Side-chain changes in a minibinder against a CP-type G domain protein

The starting design was a helical minibinder of 67 residues, modelled against a CP-type G domain-containing protein from Candidatus Pacearchaeota. All structures and binding effects described here were predicted by computation, and none were measured.

Target sequence, possibly one domain of the protein: MGFWKDVSDLIKAVDIVVEVVDARMPELSRNREVEKLVRKNRKELVKAFNKIDLVSKGSLEELRDKYKGDFLVSVRTGEGMKGLRSKLRTLAKEKGFEKIGFVGYPNAGKSALINFLTRRGKAKVSSKAGTTRGIQWINFDDLKILDSPGVIPNNEWNEVKLALLNAKNVNKLKDPRKVAIGIIDIFLKDNPEALRERYGLEENIIKKESWDIFEMIGEKMRVFKKKGEVDENRVAFMIVNDWQKGRLKL

Starting binder: MSKRLQTLYYMSKDALEAMDGKSKEKMEEAFEGVKFLYELSKNGKIEVKDEIADKLIDFVLDIFVEN

The two are predicted to dock like this:
């Protein structure tokens, strides 16, 4: 019922709160009110920006500069995980901290990160918020990790935001074309060359409207209905899948 | 209407429902003020700037922590 009660109880129960953030959309996937609550409770906040394997190398360097003191990781590849583990061990030794809790939006990779740290294959990696029933602790060296991560609800997100953070499957979108346009808008602003390269667009697209680019992608990739017009739903599915699978990277 | 004011309103409402400690009465007083601002803004009678909403969010979080 009360998300704020649940997250407050988690924060009070631990010494260290690890906020798991999607590195592709860091400001969208942070929760600043939760971060404030951690600090107001005088608990240690560690931010882990997961999924850097889905971020271009140029953007990764920018993330390192912008989020100094935070941890850029990929649970899938293991990149950056040694540094995160070392930080948690240092906090344990130098400050006497014992208990860790994880918070973050659905599909940010909380369970996979816990599994990686504990080398345990029992907790499932889930595309949805999955928690172990009841309060359980998982040993991690001299630390204990709360097995029930704090899942920040995303039910107020529109489906563009849900798709951007892989929190809604493409086949469940009500308007996949709107979502694809939202993705094109972001790339047009932040990495238009990725669109050109992925879809073989030879024109300068910077000054074009996103819907025109959408149609150009459909034409170039030869995604047509029987009557020869662009099959907009199939183009939208392709673009959203390319983003979600990392074939398009900012 | 400011998205920060919307955050303030729904966060305060949810926080109040979760409270049963020493700060509940203070949160009830705070939420009545938040609700009033929310309704005025919803009806177009005022505009609450994000900076003001953010300060109120911080205040509401202080009350919640005290509970």
């Amino acid at each position: 019922m009360g998300f704020w009660k649940d997250v407050s109880d988690l924060i009070k129960a631990v010494d260290i709160v690890v906020e798991v953030v999607d590195a592709r959309m860091p400001e969208l996937s942070r929760n600043r009110e939760v971060e404030k609550l951690v600090r107001k409770n005088r608990k240690e906040l560690v931010k882990a920006f997961n999924k850097i394997d889905l971020v271009s190398k140029g953007s990764l360097e920018e993330l390192r500069d912008k989020y100094k003191g935070d941890f850029l990781v990929s649970v899938r590849t293991g990149e950056g995980m040694k540094g995160l583990r070392s930080k948690l061990r240092t906090l344990a030794k130098e400050k006497g901290f014992e208990k860790i809790g994880f918070v973050g939006y659905p599909n940010a990779g909380k369970s996979a990160l816990i599994n990686f740290l504990t080398r345990r294959g029992k907790a499932k990696v889930s595309s949805k918020a999955g928690t172990t029933r009841g309060i359980q602790w998982i040993n991690f060296d001299d630390l204990k990790i709360l097995d029930s991560p704090g899942v920040i609800p995303n039910n107020e997100w529109n489906e563009v935001k849900l798709a951007l953070l892989n929190a809604k499957n493409v086949n469940k979108l009500k308007d996949p074309r709107k979502v694809a346009i939202g993705i094109i808008d972001i790339f047009l602003k932040d990495n238009p060359e990725a669109l050109r390269e992925r879809y073989g667009l030879e024109e300068n697209i910077i000054k074009k409207e996103s819907w025109d680019i959408f149609e150009m992608i459909g034409e170039k990739m030869r995604v047509f209905k029987k009557k020869g017009e662009v099959d907009e739903n199939r183009v939208a599915f392709m673009i959203v899948n390319d983003w979600q699978k990392g074939r398009l990277k900012l | 209407m400011s998205k920060r004011l919307q955050t303030l309103y729904y966060m305060s409402k949810d926080a109040l429902e979760a409270m049963d400690g020493k700060s509940k009465e203070k949160m009830e007083e705070a939420f009545e003020g938040v609700k009033f601002l929310y309704e005025l803004s919803k009806n177009g009678k005022i505009e609450v700037k994000d900076e003001i909403a953010d300060k109120l969010i911080d205040f509401v979080l202080d009350i919640f922590v005290e509970n």

The binder met the target with its first and third helices. On helix 1, Arg4 formed a salt bridge with target Glu33, Thr7 lay against that same glutamate, and Met11 touched both it and target Trp4. Binder Asp14 also rested on Trp4, and Ala18 on target Lys5. On helix 3, Phe64 sat among target Trp4, Ser8 and Leu37, while Leu61 lay across target Glu33, Lys36 and Lys40. Binder Asp58 and Asp62 both paired with Lys40, which Val65 also touched.

Each step below mutated the binder, beginning from the running best.

1. Lys3 to Glu and Ala18 to Ser together scored above the starting design. Binder Lys3 had been close to target Lys161, placing two positive charges together, whereas the new glutamate lay against target Trp157. Ser18 kept the alanine's contact with target Lys5. Relief of charge repulsion was a plausible reason for the gain, though neither mutation was tested alone. Both were carried forward.

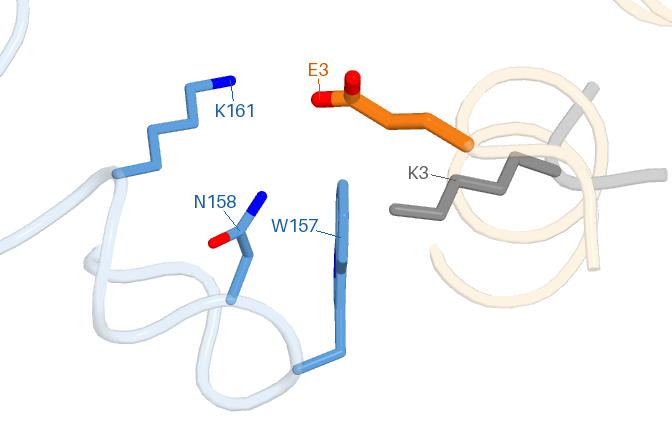
Lys3 to Glu, with the old side chain in gray, the new one in orange, and target Trp157, Asn158 and Lys161 in blue. In every panel, a dashed line is a polar contact in that particular model; the text follows the consensus of the predictions, so the two can differ.

2. With Glu3 to Gln and Asp14 to Tyr, the design scored far below the running best. Glu3 had touched target Trp157, and Asp14 had rested on target Trp4 while hydrogen bonding to its backbone. The variant could not be placed reliably. A bulky tyrosine probably could not reproduce the short aspartate's backbone bond, although the glutamine may have contributed.

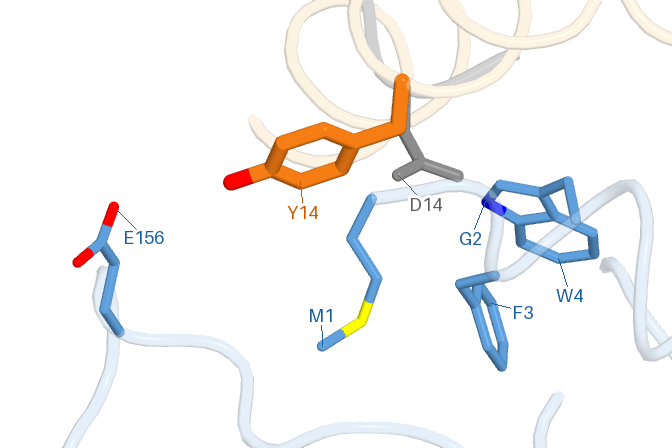
Asp14 to Tyr, overlaid on the earlier pose, near target Gly2, Phe3, Trp4 and Glu156.

3. Tyr10 to Phe plus Asp58 to Glu scored about level with the running best and was not kept. Either ring at binder position 10 lay against target Trp157. The longer Glu58 formed salt bridges with target Lys36 and Lys40, where aspartate had reached only Lys40, and binder Gln6 gained a hydrogen bond to Trp157. These additions brought no evident benefit, perhaps because water competes well for polar groups.

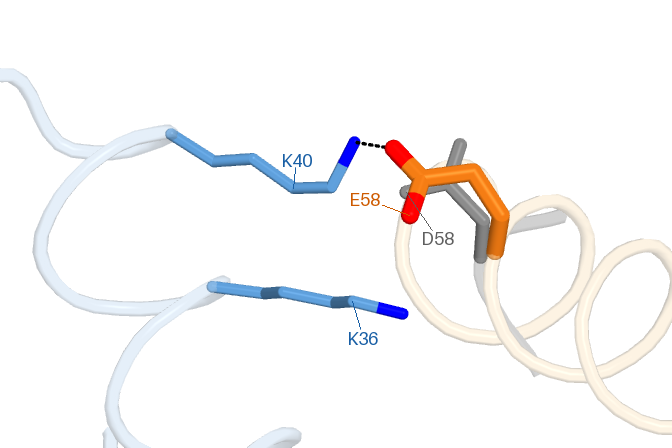
Asp58 to Glu beside target Lys36 and Lys40.

4. Changing Arg4 to Gln and Gln6 to Asp gave a variant that scored below the running best. Binder Arg4 had paired with target Glu33, despite the nearby positive charges of target Arg32 and Lys36. Gln4 offered Glu33 only a hydrogen bond, and Asp6 lost the contact with target Trp157. Binder Asp54 gained a salt bridge to Lys36 but also came near the like-charged Glu33. Either mutation could have caused the decline.

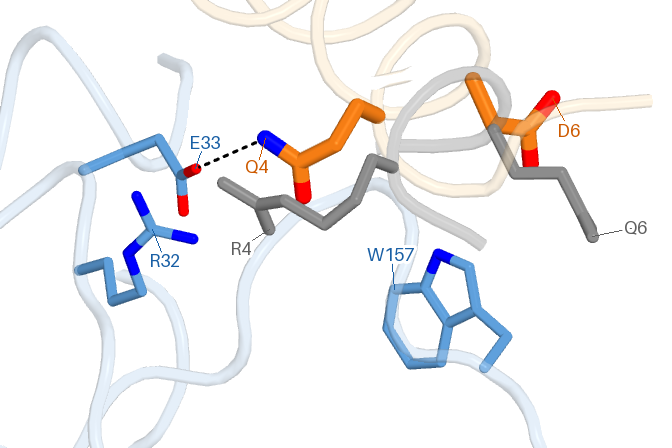
Arg4 to Gln and Gln6 to Asp, with target Arg32, Glu33 and Trp157.

5. Arg4 to Thr, combined with Asp14 to Trp, scored far below the running best. No dependable bound arrangement emerged. Threonine lacked the charge for the salt bridge to target Glu33, and tryptophan put a large ring where a small carboxylate had met the backbone of target Trp4. Helix 1 presumably lost both polar attachments at once.

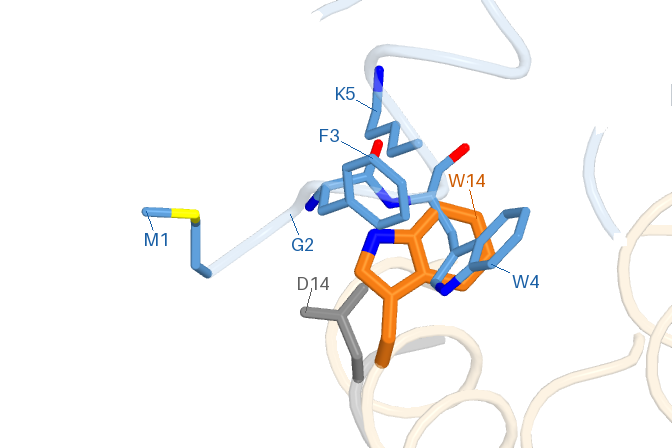
Asp14 to Trp, superimposed on the earlier pose, with target Met1 through Lys5.

6. The pair Arg4 to Glu and Thr7 to Glu scored below the running best. Binder position 4 gave up its salt bridge with target Glu33 and found no lasting partner, while Glu7 brought a negative charge beside Glu33, where threonine had been neutral. Binder Leu61 also lost touch with Glu33. A new salt bridge from binder Asp54 to target Lys36 apparently did not compensate.

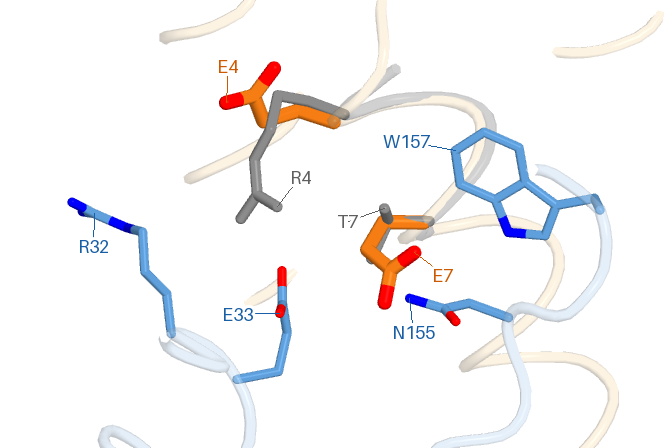
Thr7 to Glu and Arg4 to Glu, with target Arg32, Glu33, Asn155 and Trp157.

7. After Glu3 to Trp and Gln6 to Phe, the binder scored far below the running best. Both original residues had touched target Trp157. Trp3 now lay against target Asn158, and Phe6 against target Asn155 and Trp157. Both aromatic rings therefore found partners, and the contacts did not explain so large a drop.

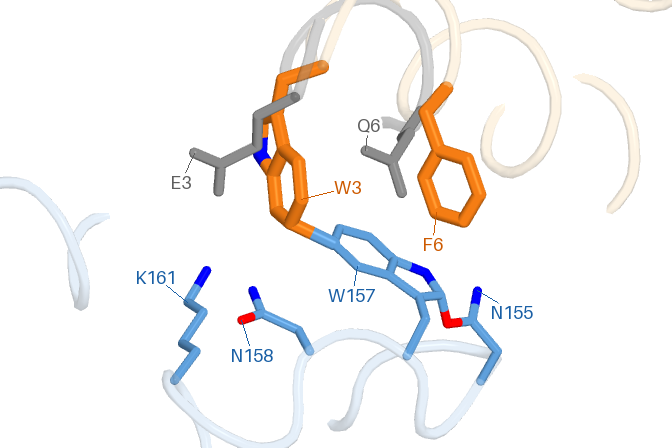
Glu3 to Trp and Gln6 to Phe near target Asn155, Trp157, Asn158 and Lys161.

8. Thr7 to Val with Asp14 to Met scored below the running best by a wide margin, and its position on the target was uncertain. Valine was about the size of the threonine that had touched target Glu33, but lacked its hydroxyl. Methionine removed the carboxylate from beside the backbone of target Trp4. That seemed the more disruptive mutation, though the two were not separated.

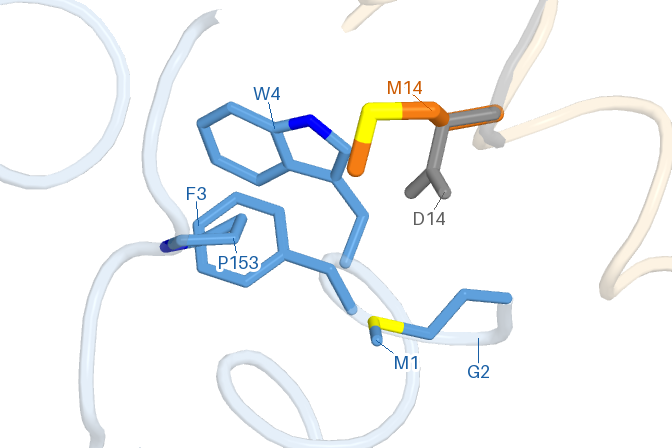
Asp14 to Met, placed on the earlier pose, beside target Gly2, Phe3, Trp4 and Pro153.

9. A variant carrying Tyr10 to Thr and Leu61 to Phe scored far below the running best. Its modelled complex was too uncertain to supply new contacts. Threonine removed the ring that had lain against target Trp157, while phenylalanine added rigid bulk where leucine had fitted against target Glu33, Lys36 and Lys40. Lost packing, a poor fit or both could have been responsible.

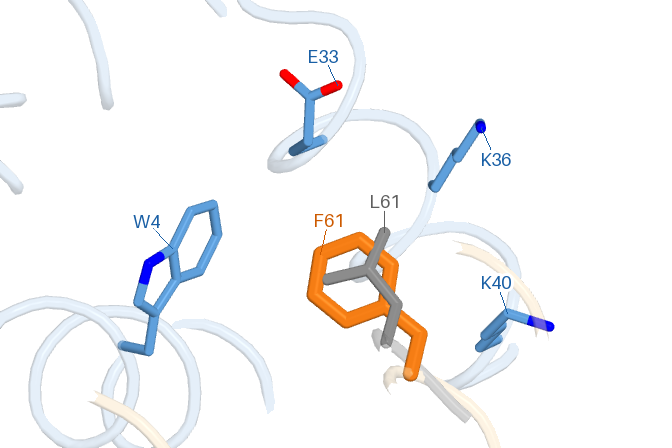
Leu61 to Phe among target Trp4, Glu33, Lys36 and Lys40.

10. Glu3 to Trp was next paired with Leu61 to Asp, and the result scored far below the running best, with no trustworthy placement. Glu3 had touched target Trp157, and Leu61 had covered target Glu33, Lys36 and Lys40. An acid might seem suited to those lysines, but their long stems are hydrocarbon. Aspartate would probably cover them poorly and could repel Glu33. Trp3, also present in step 7, may have shared the blame.

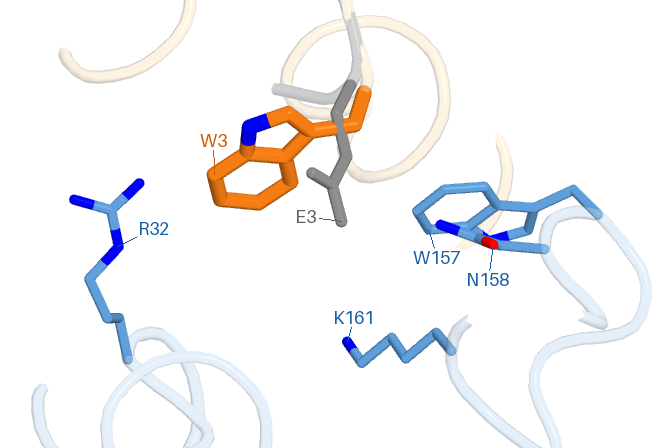
Glu3 to Trp, overlaid on the earlier pose, with target Arg32, Trp157, Asn158 and Lys161.

11. Gln6 to Lys together with Ala15 to Ile scored far above the running best. On helix 1, Ala15 had only grazed target Trp4, whereas the larger, branched isoleucine settled against it. Lys6 made no persistent contact, giving up the glutamine's contact with target Trp157, and binder Leu61 no longer touched target Glu33. Better hydrophobic cover of Trp4 was the likeliest explanation, although Ile15 was not tested alone. Both mutations joined the running best.

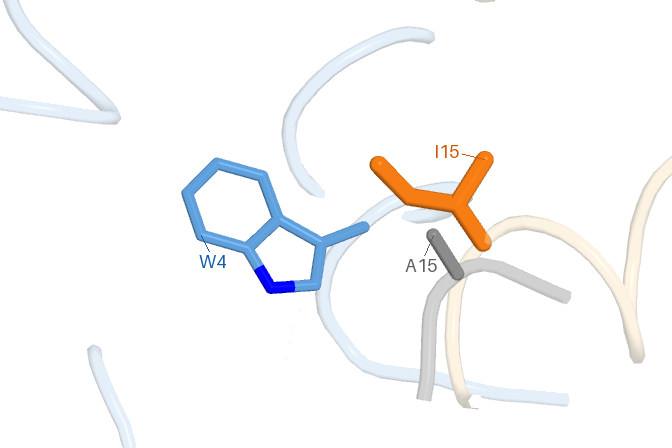
Ala15 to Ile next to target Trp4.

12. With Ile57 to Tyr and Asp58 to Glu, the design scored far below the new running best and had no reliable binding geometry. On helix 3, Ile57 had made only glancing contact with target Glu33 and Lys36, and Asp58 was by now paired with Lys36. Since Glu58 had been tolerated in step 3, albeit in a different background, suspicion fell mainly on the bulkier tyrosine.

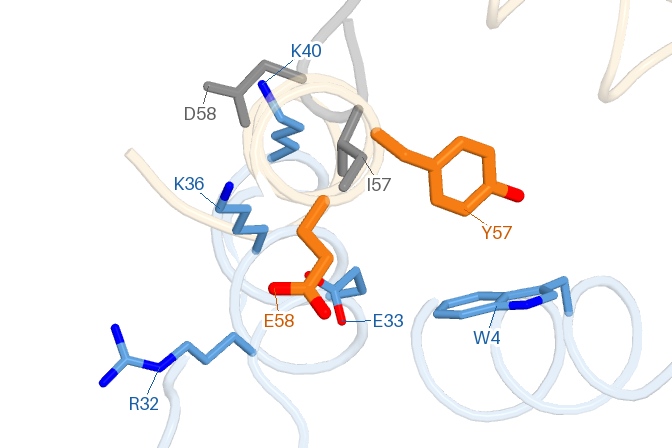
Asp58 to Glu and Ile57 to Tyr, set on the earlier pose, with target Trp4, Arg32, Glu33, Lys36 and Lys40.

13. Arg4 to Glu plus Met11 to Val scored far below the running best, leaving the binding mode unresolved. The charge reversal removed the partner of target Glu33, and valine was probably too short to span target Trp4 and Glu33 as methionine had. Glu4 had accompanied a smaller loss in step 6, which suggested that shortening binder position 11 added to the damage.

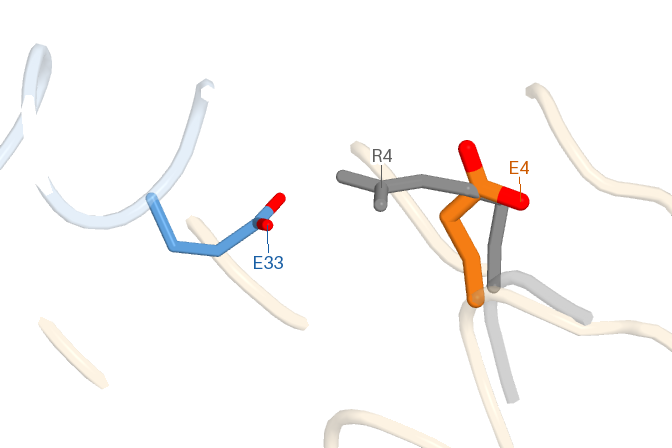
Arg4 to Glu, superimposed on the earlier pose, beside target Glu33.

14. Mutating Ile15 to Met and Val65 to Leu produced a design that scored below the running best. Met15 still lay against target Trp4. Val65 had only brushed target Leu37, Lys40 and Asn41, and leucine made fuller contact with the first two. Binder Tyr10 also reached target Glu156, and binder Ile57 settled against target Glu33. The added contacts did not account for the loss, though flexible methionine may have covered Trp4 less snugly than isoleucine.

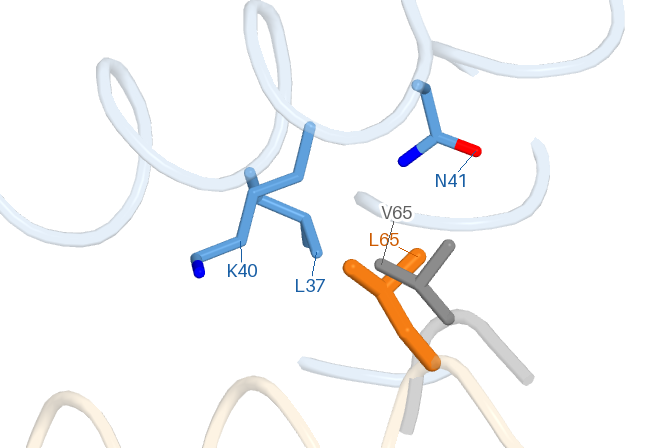
Val65 to Leu with target Leu37, Lys40 and Asn41.

15. The combination of Asp14 to Met and Asp58 to Gln scored far below the running best, and no clear bound position was found. Asp14 had nestled against target Gly2 and Trp4, hydrogen bonding to the backbone of target Phe3 and Trp4. Backbone amides at the start of a helix are natural partners for aspartate, and methionine was unlikely to substitute. Neutral Gln58 also could not keep the salt bridge to target Lys36.

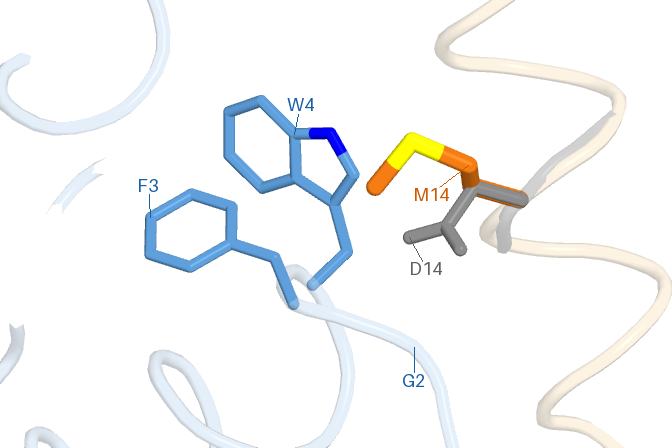
Asp14 to Met, laid over the earlier pose, with target Gly2, Phe3 and Trp4.

16. Thr7 to Ser and Leu61 to Lys scored a long way below the running best, without a credible model of the complex. Serine removed a methyl group from the residue touching target Glu33. Lysine placed a positive charge where leucine had rested on target Lys36 and Lys40, so repulsion was a reasonable, if unproven, explanation.

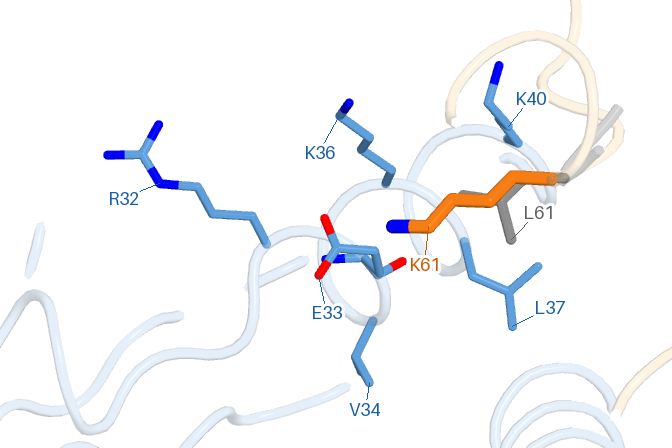
Leu61 to Lys, overlaid on the earlier pose, among target Glu33, Lys36, Leu37 and Lys40.

17. When Leu61 to Phe accompanied Val65 to Met, the variant scored far below the running best. Phe61 kept leucine's contacts with target Lys36 and Lys40 and added target Trp4, Glu33 and Leu37. Met65 engaged target Leu37, Lys40 and Asn41 more fully than valine had. However, binder Phe64 lost Leu37, and binder Glu3 came near the like-charged target Glu156. The larger side chains may have crowded Phe64 out of a better arrangement.

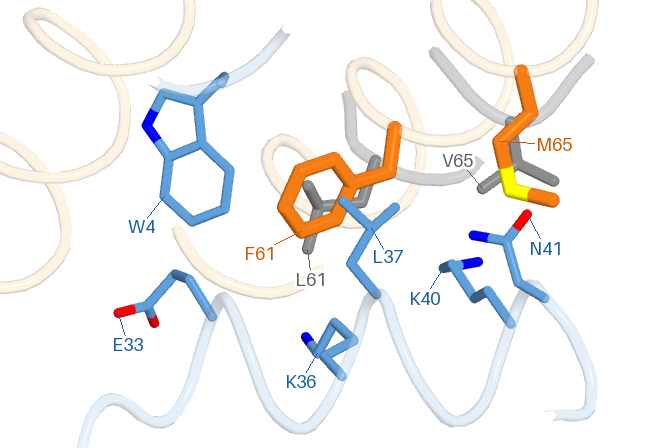
Leu61 to Phe and Val65 to Met, with target Trp4, Glu33, Lys36, Leu37, Lys40 and Asn41.

18. Met11 to Trp with Phe64 to Gln scored far below the running best and could not be positioned with confidence. Both original residues had touched target Trp4, with Met11 also reaching target Glu33 and Phe64 reaching target Ser8 and Leu37. Tryptophan may have overfilled one side of this cluster, while polar glutamine removed hydrophobic surface from the other.

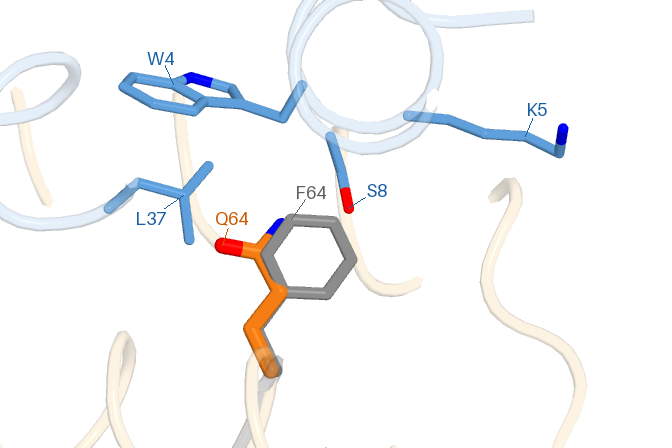
Phe64 to Gln, placed on the earlier pose, near target Trp4, Lys5, Ser8 and Leu37.

The best design overall came from step 11. It carried Lys3 to Glu, Gln6 to Lys, Ala15 to Ile and Ala18 to Ser, scored far above the start, and had a confidently predicted interface.

Final binder: MSERLKTLYYMSKDILESMDGKSKEKMEEAFEGVKFLYELSKNGKIEVKDEIADKLIDFVLDIFVEN

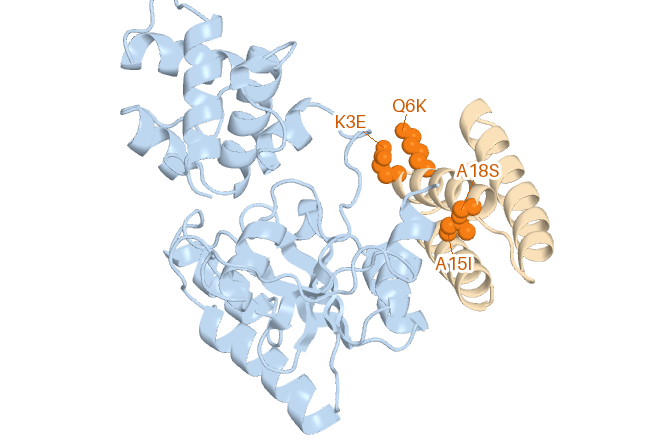
The whole final complex, with the target in pale blue, the binder in pale orange and the side chains that differ from the start as orange spheres.

For this target, the predictions favored a binder that surrounded target Trp4 with well-fitted hydrophobic side chains: Met11 and Ile15 from helix 1, and Phe64 from helix 3. They also favored a short hydrogen-bond acceptor, binder Asp14, against the backbone of target Phe3 and Trp4. Every variant that replaced it fell far behind, though mutations always came in pairs, so individual roles remained inferences.

Around that center, the preferred design met target Glu33 with a positive Arg4 and a small, neutral Thr7. It met target Lys36 and Lys40 with the acids Asp58 and Asp62 and the medium-sized, nonpolar Leu61, and it had no positive charge at binder position 3, near target Lys161. The predictions argued against acids at binder positions 4 and 7, aromatic rings at 3, 6 and 57, and either charge or extra bulk at 61. Additional contacts were not enough by themselves: the largest predicted gain came with fuller packing on target Trp4 that left the neighboring backbone bonding in place.